Changing an antibody Fv against a HicA family toxin

The starting design was an antibody Fv modelled against a type II toxin-antitoxin HicA family toxin from Haloferacales, which it met mainly through its heavy-chain loops.

Target sequence: MSGPPRDFSGREIVSVLSSFGYRKDRQRGSHAIMKYTNPDTNEVRTVTVPLHDRVKIGTLQSIAEQCGADDFDAWCRWIDEHR

Starting design: VH: QVQLQESGPGLVKPSETLSLTCTVSGGSISSSVLVWGWIRQPPGKGLEWIGSIYQLFITYYNPSLKSRVTISVDTSKNQFSLKMNSMTAADTAVYYCARGEFRRDSSRKGRSYSVFDYWGQGTLVTVSS VL: QSALTQPPSVSGAPGQRVAISCTGSSANIAARKYVHWYQQLPRTAPKLLIYGSSNRPSGVPDRFSGSQSGTSASLVITGLQPEDEADYFCQSYDSSLSGYVFGTGTKVTVL

In silico complex, binder last:
Amino acid sequence: MSGPPRDFSGREIVSVLSSFGYRKDRQRGSHAIMKYTNPDTNEVRTVTVPLHDRVKIGTLQSIAEQCGADDFDAWCRWIDEHR
Amino acid sequence: QVQLQESGPGLVKPSETLSLTCTVSGGSISSSVLVWGWIRQPPGKGLEWIGSIYQLFITYYNPSLKSRVTISVDTSKNQFSLKMNSMTAADTAVYYCARGEFRRDSSRKGRSYSVFDYWGQGTLVTVSS
Amino acid sequence: QSALTQPPSVSGAPGQRVAISCTGSSANIAARKYVHWYQQLPRTAPKLLIYGSSNRPSGVPDRFSGSQSGTSASLVITGLQPEDEADYFCQSYDSSLSGYVFGTGTKVTVL
Repeated sequence: MSGPPRDFSGREIVSVLSSFGYRKDRQRGSHAIMKYTNPDTNEVRTVTVPLHDRVKIGTLQSIAEQCGADDFDAWCRWIDEHR
Repeated sequence: QVQLQESGPGLVKPSETLSLTCTVSGGSISSSVLVWGWIRQPPGKGLEWIGSIYQLFITYYNPSLKSRVTISVDTSKNQFSLKMNSMTAADTAVYYCARGEFRRDSSRKGRSYSVFDYWGQGTLVTVSS
Repeated sequence: QSALTQPPSVSGAPGQRVAISCTGSSANIAARKYVHWYQQLPRTAPKLLIYGSSNRPSGVPDRFSGSQSGTSASLVITGLQPEDEADYFCQSYDSSLSGYVFGTGTKVTVL
């Protein structure tokens, strides 16, 4: 009935991104730098994920946007389904 | 064995919106090494790529169609969809969905590509008054 | 709109060799983009025939071969057989369109 859960840790997000072709390129302080290379273009998509136990909603929206998602609820359902 | 099947109306009136769905069986639509595409073929003519969706969210569209096309994924149903606005007689075609799989070129390090290795049977969409 | 150029038709007698050219541009074939080939039998969906310019999927006979050089690719069928009568399409990625481009198609006729 209500929308998808939005209570995710940074580690959960990194795990889902890793299983979907991102690699952890490096860690910068408390942030993981996740990279995906498009095999057709060689373009690199970079997603920065804070490794907090509870990622704030505004930051989740930013992460989803960096992933190319236009629908934040759909992105949250995807994270929840694969965490 | 992965299988793709298109579904949707076979007849659409001019100016209306086409909605097609591709149901994937024998594999998960959520795979990280796959891209999902829509291709069409007007009767007696060649193949035209409509658009593709990578990683469930990243879309690319044929520039000639971009203003009126949307591709989306429904992971709960293992389906992806095509929506095309403002249909005209020129849009009459067989519409195919297809799976693109990423491949690495072992002989040329750092090189890769995607290729449509599975196609649906196609569905004819006629645009007529 | 951009398309890869193929001859409209080629023909040969059984056992002969036919070749199908696929000509593109620096935005696709010459820009390190691979070429794939699809066979389309009448009233059927395309099937992958050659991928990565020269690789054959399992089940495709070795009389089919592909190559790529410069702005062009070629599909060669040796030992032409009646069942090879079909339409053949090349396809590549085009960096200027951020998308895929298909060839104009070639009908192979077996005489």

All structures and outcomes here were computed, not measured. Numbering is sequential along each chain.

Target Asp40, in a loop, took hydrogen bonds from heavy-chain Tyr54 (CDR-H2), heavy-chain Ser114 (CDR-H3) and light-chain Tyr100 (CDR-L3). Heavy-chain Leu56 and Phe57 in CDR-H2 covered the helix bearing target Trp75 and Trp78, while CDR-H1 rested on target Phe20. Each step was built from the current lead and compared with it, and only improvements were carried forward.

Step 1 was heavy-chain Ser114Gly. The serine had hydrogen-bonded to target Asp40 through both backbone and side chain. Predicted affinity decreased, and no reliable pose emerged. Glycine lacks the hydroxyl and loosens the backbone, either of which could have weakened the hold on the aspartate.

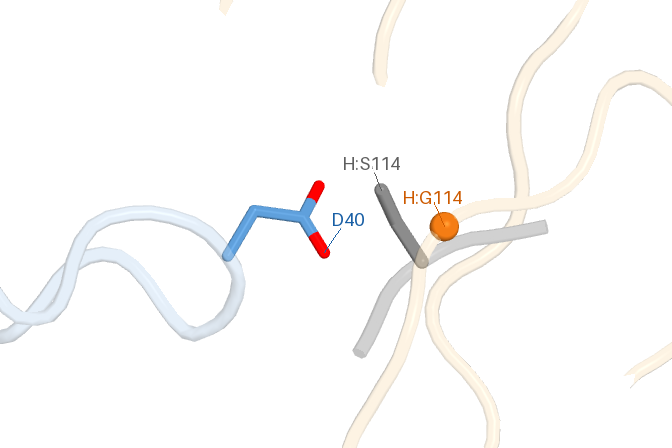
Heavy-chain Ser114Gly beside target Asp40, with the old side chain gray, the new one orange and the target blue. The close-ups each come from a single predicted structure, whose polar contacts are dashed; the text goes by what most predictions agree on, which may be fewer bonds.

Step 2 combined heavy-chain Ser32Thr and Phe57Tyr with light-chain Tyr93Asp. On the target, the serine had touched Ser19 and Phe20; the phenylalanine Gly68, Ala69, Trp75 and Trp78; and the tyrosine Asp40 and Thr41. The variant was predicted to be a far weaker binder and could not be placed confidently. A carboxylate near target Asp40 may have been repelled, though no change was isolated.

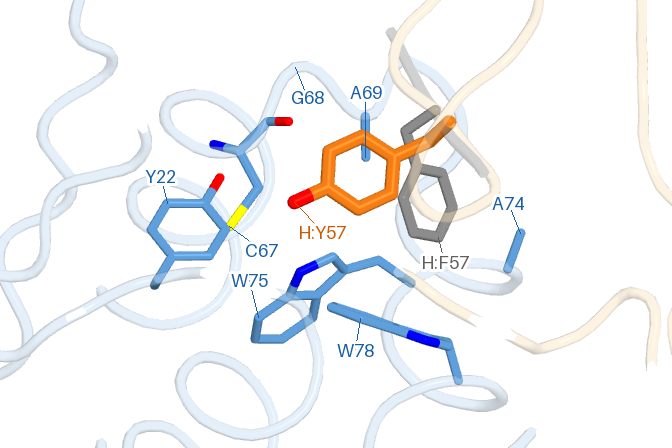
Heavy-chain Phe57Tyr, overlaid on the earlier pose, near target Ala69, Trp75 and Trp78.

Step 3 paired heavy-chain Tyr113Lys, at a CDR-H3 residue grazing target Pro39 and Asp40, with light-chain Tyr93Lys, at the ring against target Asp40 and Thr41. Together they impaired predicted binding and left the pose uncertain. Positive charge near the aspartate apparently did not make up for the lost rings.

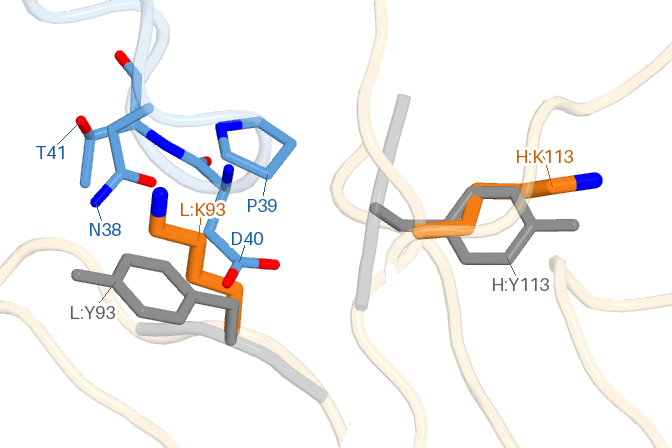
Light-chain Tyr93Lys and heavy-chain Tyr113Lys, overlaid on the earlier pose, near target Pro39, Asp40 and Thr41.

Step 4, light-chain Tyr93Phe, removed only the hydroxyl from the CDR-L3 ring lying on target Asp40 and Thr41. Predicted affinity increased greatly, and this became the current lead. The ring kept its partners. Heavy-chain Tyr54 gained packing against target Pro39 and heavy-chain Gln55 a hydrogen bond to target Tyr36, while heavy-chain Ser32 lost its bond to target Ser19. Perhaps the hydroxyl had been costly to bury without a partner.

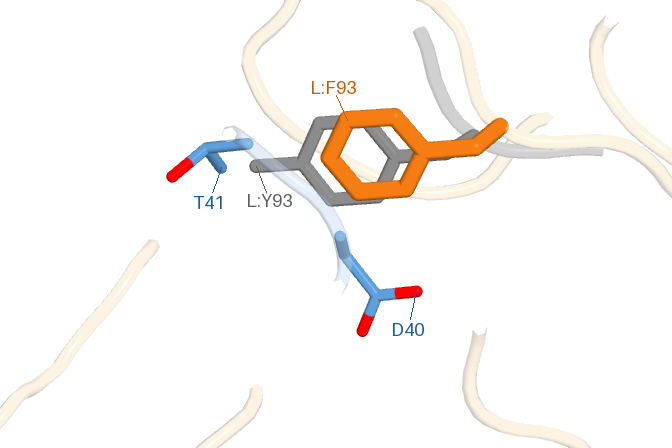
Light-chain Tyr93Phe beside target Asp40 and Thr41.

Step 5 made heavy-chain Ser32Met and Tyr54Phe. The serine had touched target Phe20, and the tyrosine had lain along target Asn38 to Asp40, hydrogen-bonding to the aspartate. This was a much weaker binder in the prediction, with no dependable pose. Losing a bonded hydroxyl or crowding target Phe20 could each explain it.

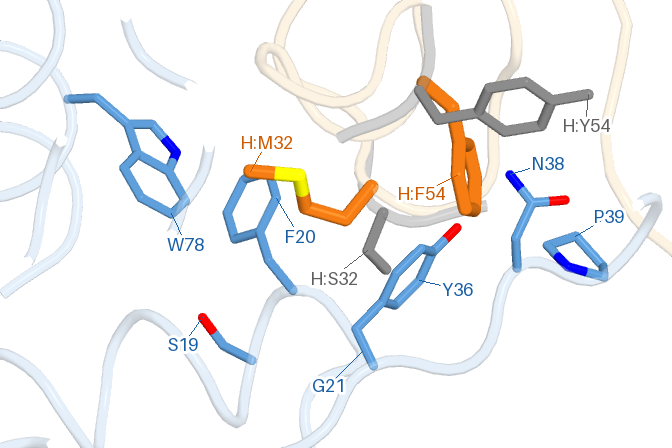
Heavy-chain Tyr54Phe and Ser32Met, overlaid on the earlier pose, near target Phe20, Asn38 and Pro39.

Step 6 joined heavy-chain Leu56Ile, against target Phe20 and Trp78, to light-chain Ser98Gln, where the CDR-L3 serine just reached target Glu43. The pair improved predicted binding, and both entered the current lead. Isoleucine kept the same aromatic partners and glutamine met target Thr41, although heavy-chain Tyr54 left target Pro39. Either a better hydrophobic fit or the longer reach may have helped.

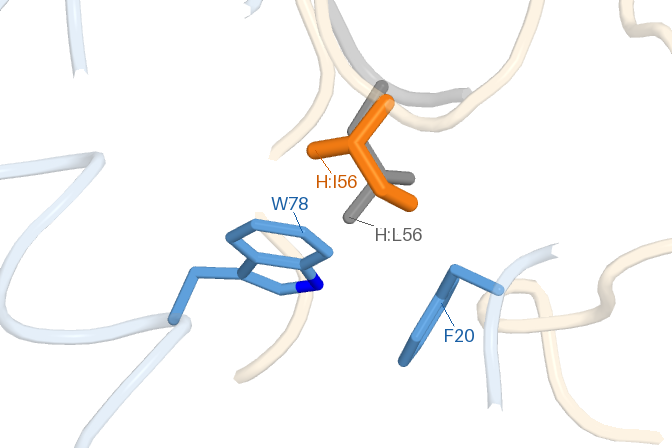
Heavy-chain Leu56Ile beside target Phe20 and Trp78.

Step 7 was light-chain Lys33Arg in CDR-L1, where the lysine had brushed target Asp40. Predicted affinity was about maintained, so the change was not kept. Arginine hydrogen-bonded to the backbone of target Asp40, and heavy-chain Tyr54 gained packing on that residue. A new hydrogen bond may do little more than replace one to water.

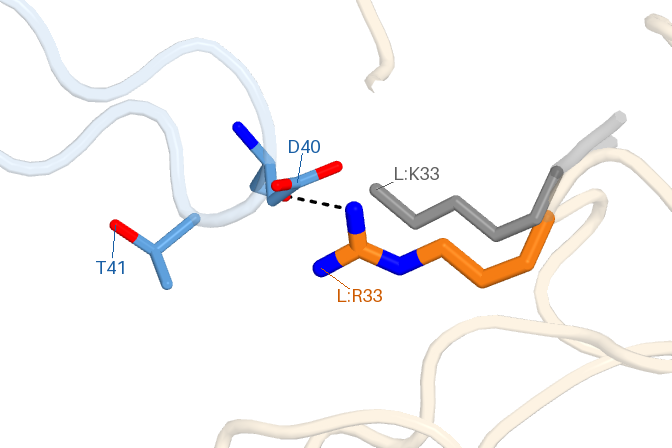
Light-chain Lys33Arg beside target Asp40 and Thr41.

Step 8 brought together heavy-chain Ser31Trp and Phe57Tyr and light-chain Phe93Tyr. The old residues had, respectively, skimmed target Phe20, covered the target's tryptophan patch, and lain on target Asp40 and Thr41. The variant was modelled as a far weaker binder, without a trustworthy pose. Undoing step 4 probably contributed, and the added heavy-chain bulk may have too.

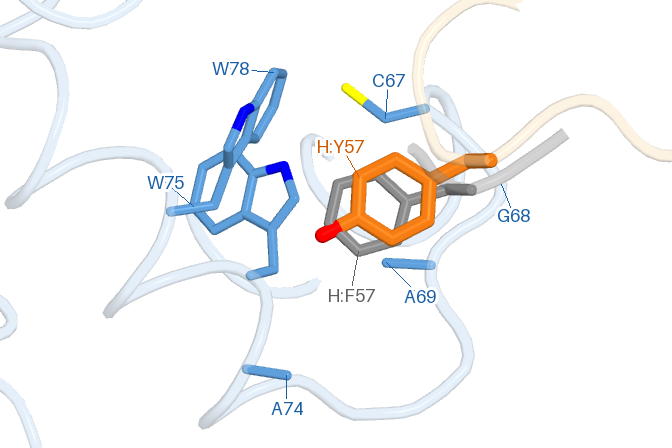
Heavy-chain Phe57Tyr near target Gly68, Ala69, Trp75 and Trp78.

Step 9 made heavy-chain Ser114Arg and Asp117Glu with light-chain Ser95Thr. Only the heavy-chain serine had held a steady contact, bonding to target Asp40. The changes severely impaired predicted binding. Arginine formed a salt bridge with target Asp40, bonded to target Tyr36 and touched target Pro39, while the other two still made no steady contact. These gains did not explain the result, though the site may prefer serine's compact geometry.

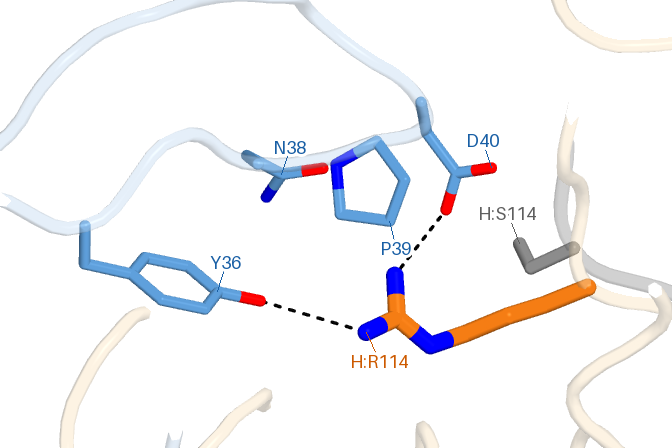
Heavy-chain Ser114Arg near target Tyr36, Pro39 and Asp40.

Step 10 combined heavy-chain Ser32Leu, Tyr54Phe and Ile56Thr. On the target, the serine had touched Phe20, the tyrosine Asn38 and Asp40, and the isoleucine Phe20 and Trp78. Computed affinity fell sharply, and the pose was unresolved. This repeated the possible liabilities of step 5 and also put a polar group against aromatic rings.

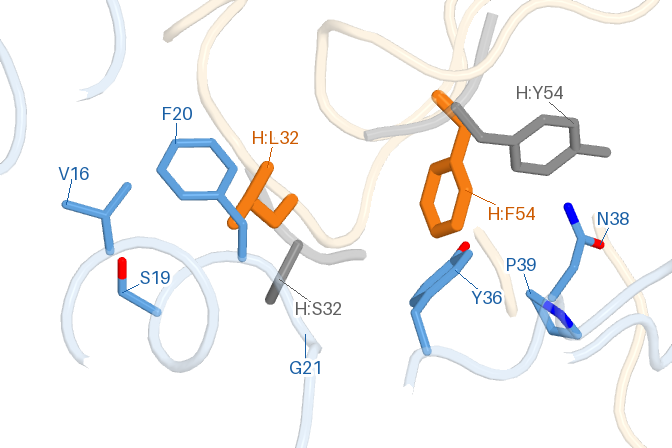
Heavy-chain Ser32Leu and Tyr54Phe, overlaid on the earlier pose, near target Phe20, Tyr36 and Asn38.

Step 11 made heavy-chain Ser112Arg and Tyr113Ser. Both old residues had grazed target Pro39, and the tyrosine also target Asp40. The variant was predicted to be neither clearly stronger nor weaker and was set aside. Both new contacts remained marginal, which probably explains the tolerance.

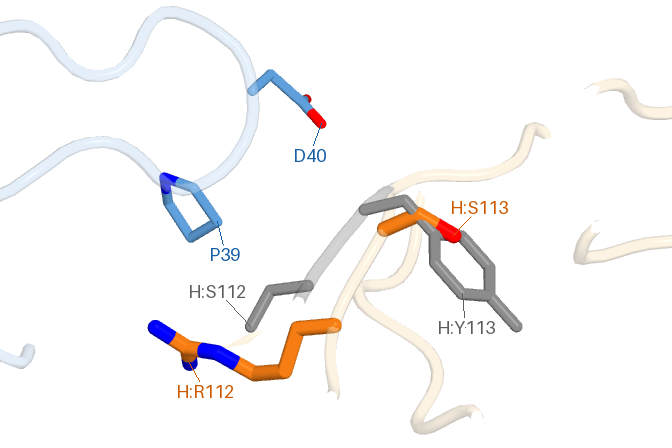
Heavy-chain Ser112Arg and Tyr113Ser near target Pro39 and Asp40, with the old binder overlaid on the new pose.

Step 12, heavy-chain Phe57Leu, replaced the ring on target Gly68, Ala69, Trp75 and Trp78. It had essentially no effect on predicted binding, and the current lead stood. Leucine touched target Ala74 and both tryptophans. Among other shifts, heavy-chain Gln55 traded its hydrogen bond to target Tyr36 for one from its backbone to target Trp78. An aliphatic side chain seemed sufficient here.

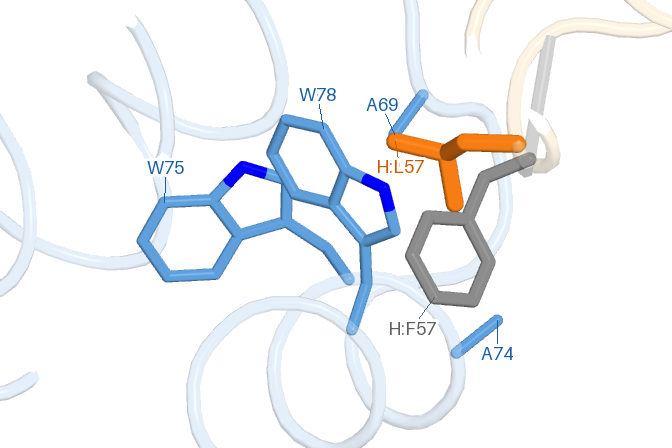
Heavy-chain Phe57Leu near target Ala74, Trp75 and Trp78, with the old binder overlaid on the new pose.

Step 13 introduced heavy-chain Ser31Phe, Ser32Phe and Ser112Trp. The first serine had brushed target Phe20, the second had rested on it, and the third had skimmed target Pro39. Expected affinity dropped steeply. Heavy-chain Phe31 found no steady partner, heavy-chain Phe32 met target Phe20 and Gly21, and the tryptophan covered target Pro39. Heavy-chain Gln55 lost its bond to target Tyr36, so the bulk may have disturbed the surrounding fit.

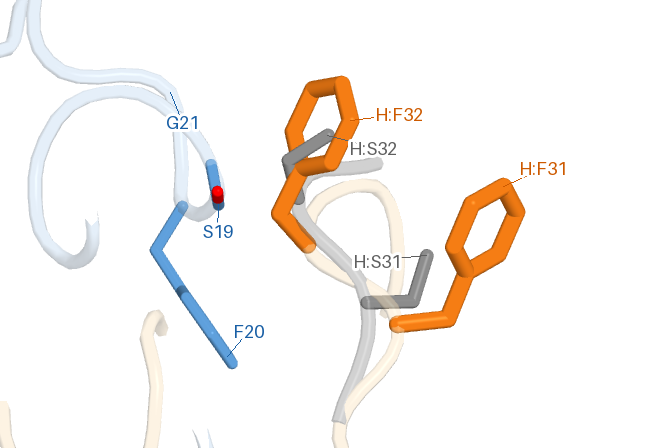
Heavy-chain Ser32Phe and Ser31Phe near target Ser19, Phe20 and Gly21.

Step 14 paired heavy-chain Ser30Leu, against target Phe20, with light-chain Tyr100Trp, where the tyrosine had hydrogen-bonded to target Asp40. The variant was the weaker binder in the prediction. Leucine touched target Phe20 and His82, while tryptophan lay against the aspartate without bonding. Covering that charge with a large ring may have been costly, but the changes were not separated.

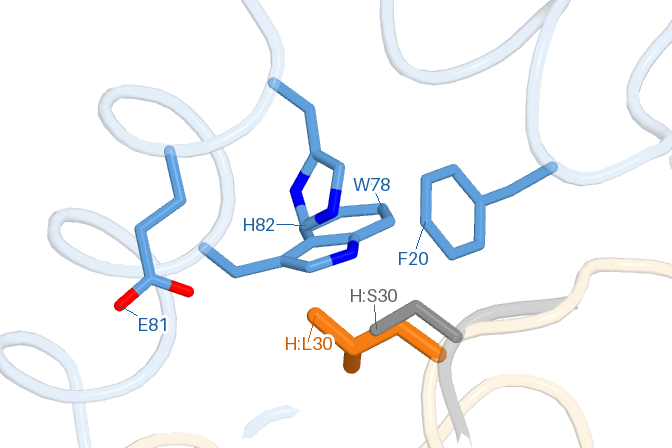
Heavy-chain Ser30Leu near target Phe20 and His82.

Step 15 was heavy-chain Tyr54Ile, at the tyrosine touching target Asn38 and bonded to target Asp40. It impaired modelled binding. Isoleucine met target Tyr36 instead, and nearby heavy-chain Tyr60 exchanged target Thr41 and Glu43 for target Asn38. The position probably needed tyrosine's reach and hydroxyl, consistent with both phenylalanine variants there.

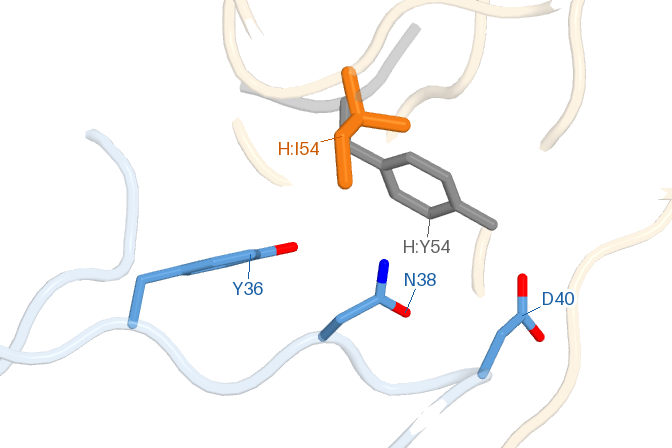
Heavy-chain Tyr54Ile near target Tyr36, Asn38 and Asp40.

Step 16 made heavy-chain Ser31Ile and Tyr113Val. The serine had lightly touched target Phe20, and the tyrosine target Pro39 and Asp40. Predicted affinity decreased. Neither new residue held a steady contact, and losing such faint contacts did not clearly explain the decline.

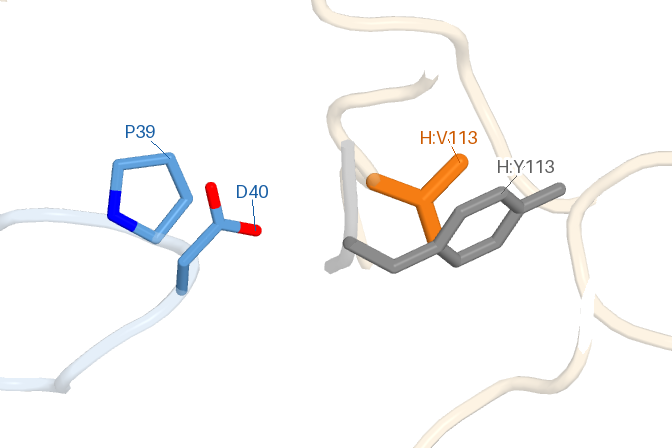
Heavy-chain Tyr113Val near target Pro39 and Asp40.

Step 17 combined heavy-chain Phe57Leu and Ile58Val with light-chain Tyr100Asn. The phenylalanine had covered the tryptophan patch, the isoleucine had lain on target Tyr36 and Arg45, and the tyrosine had bonded to target Asp40. The changes improved predicted binding and were kept. Leucine sat on target Ala69, Trp75 and Trp78, valine met target Gly68, and asparagine had no steady contact. Heavy-chain Gln55 shifted as in step 12. Since leucine alone had been neutral, the gain presumably required at least one of the other changes, perhaps by letting the loops settle differently.

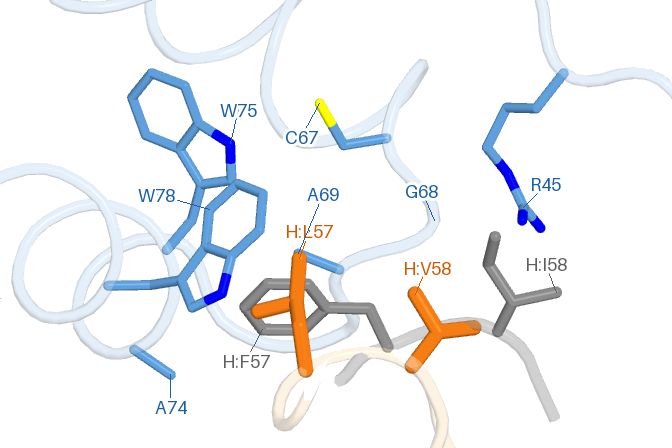
Heavy-chain Phe57Leu and Ile58Val near target Arg45, Gly68, Trp75 and Trp78.

That design was the best overall, with a confidently modelled interface and far stronger predicted binding than the start. It carried heavy-chain Leu56Ile, Phe57Leu and Ile58Val and light-chain Tyr93Phe, Ser98Gln and Tyr100Asn.

Final design: VH: QVQLQESGPGLVKPSETLSLTCTVSGGSISSSVLVWGWIRQPPGKGLEWIGSIYQILVTYYNPSLKSRVTISVDTSKNQFSLKMNSMTAADTAVYYCARGEFRRDSSRKGRSYSVFDYWGQGTLVTVSS VL: QSALTQPPSVSGAPGQRVAISCTGSSANIAARKYVHWYQQLPRTAPKLLIYGSSNRPSGVPDRFSGSQSGTSASLVITGLQPEDEADYFCQSFDSSLQGNVFGTGTKVTVL

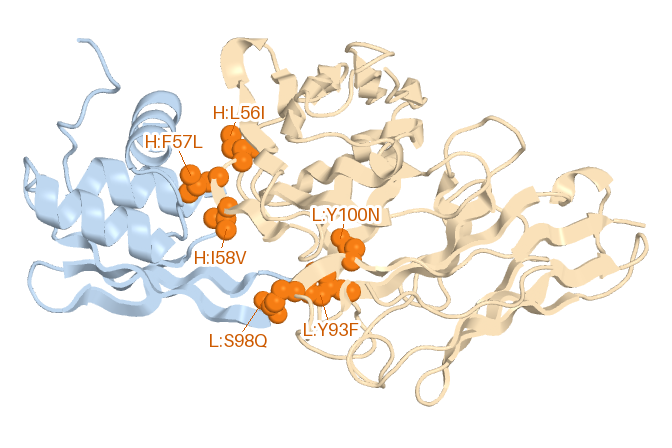
The final complex, with the target pale blue, the binder pale orange and side chains that differ from the start as orange spheres.

The predictions favored holding target Asp40 with hydrogen bonds from heavy-chain Tyr54 and Ser114 and flanking it with light-chain Phe93, the only change to improve the design on its own. The bond from light-chain Tyr100 was dispensable in the final combination. Over target Phe20, Trp75 and Trp78, they favored hydrophobic side chains at heavy-chain 56 and 57, with valine alongside at heavy-chain 58 and hydrogen bonds from heavy-chain Gln55.

They disfavored replacing heavy-chain Tyr54 or Ser114. On the less certain evidence of combined changes, they also argued against bulk at heavy-chain 30 to 32, hydroxyls at heavy-chain 56 or 57, charge at light-chain 93 and tryptophan at light-chain 100.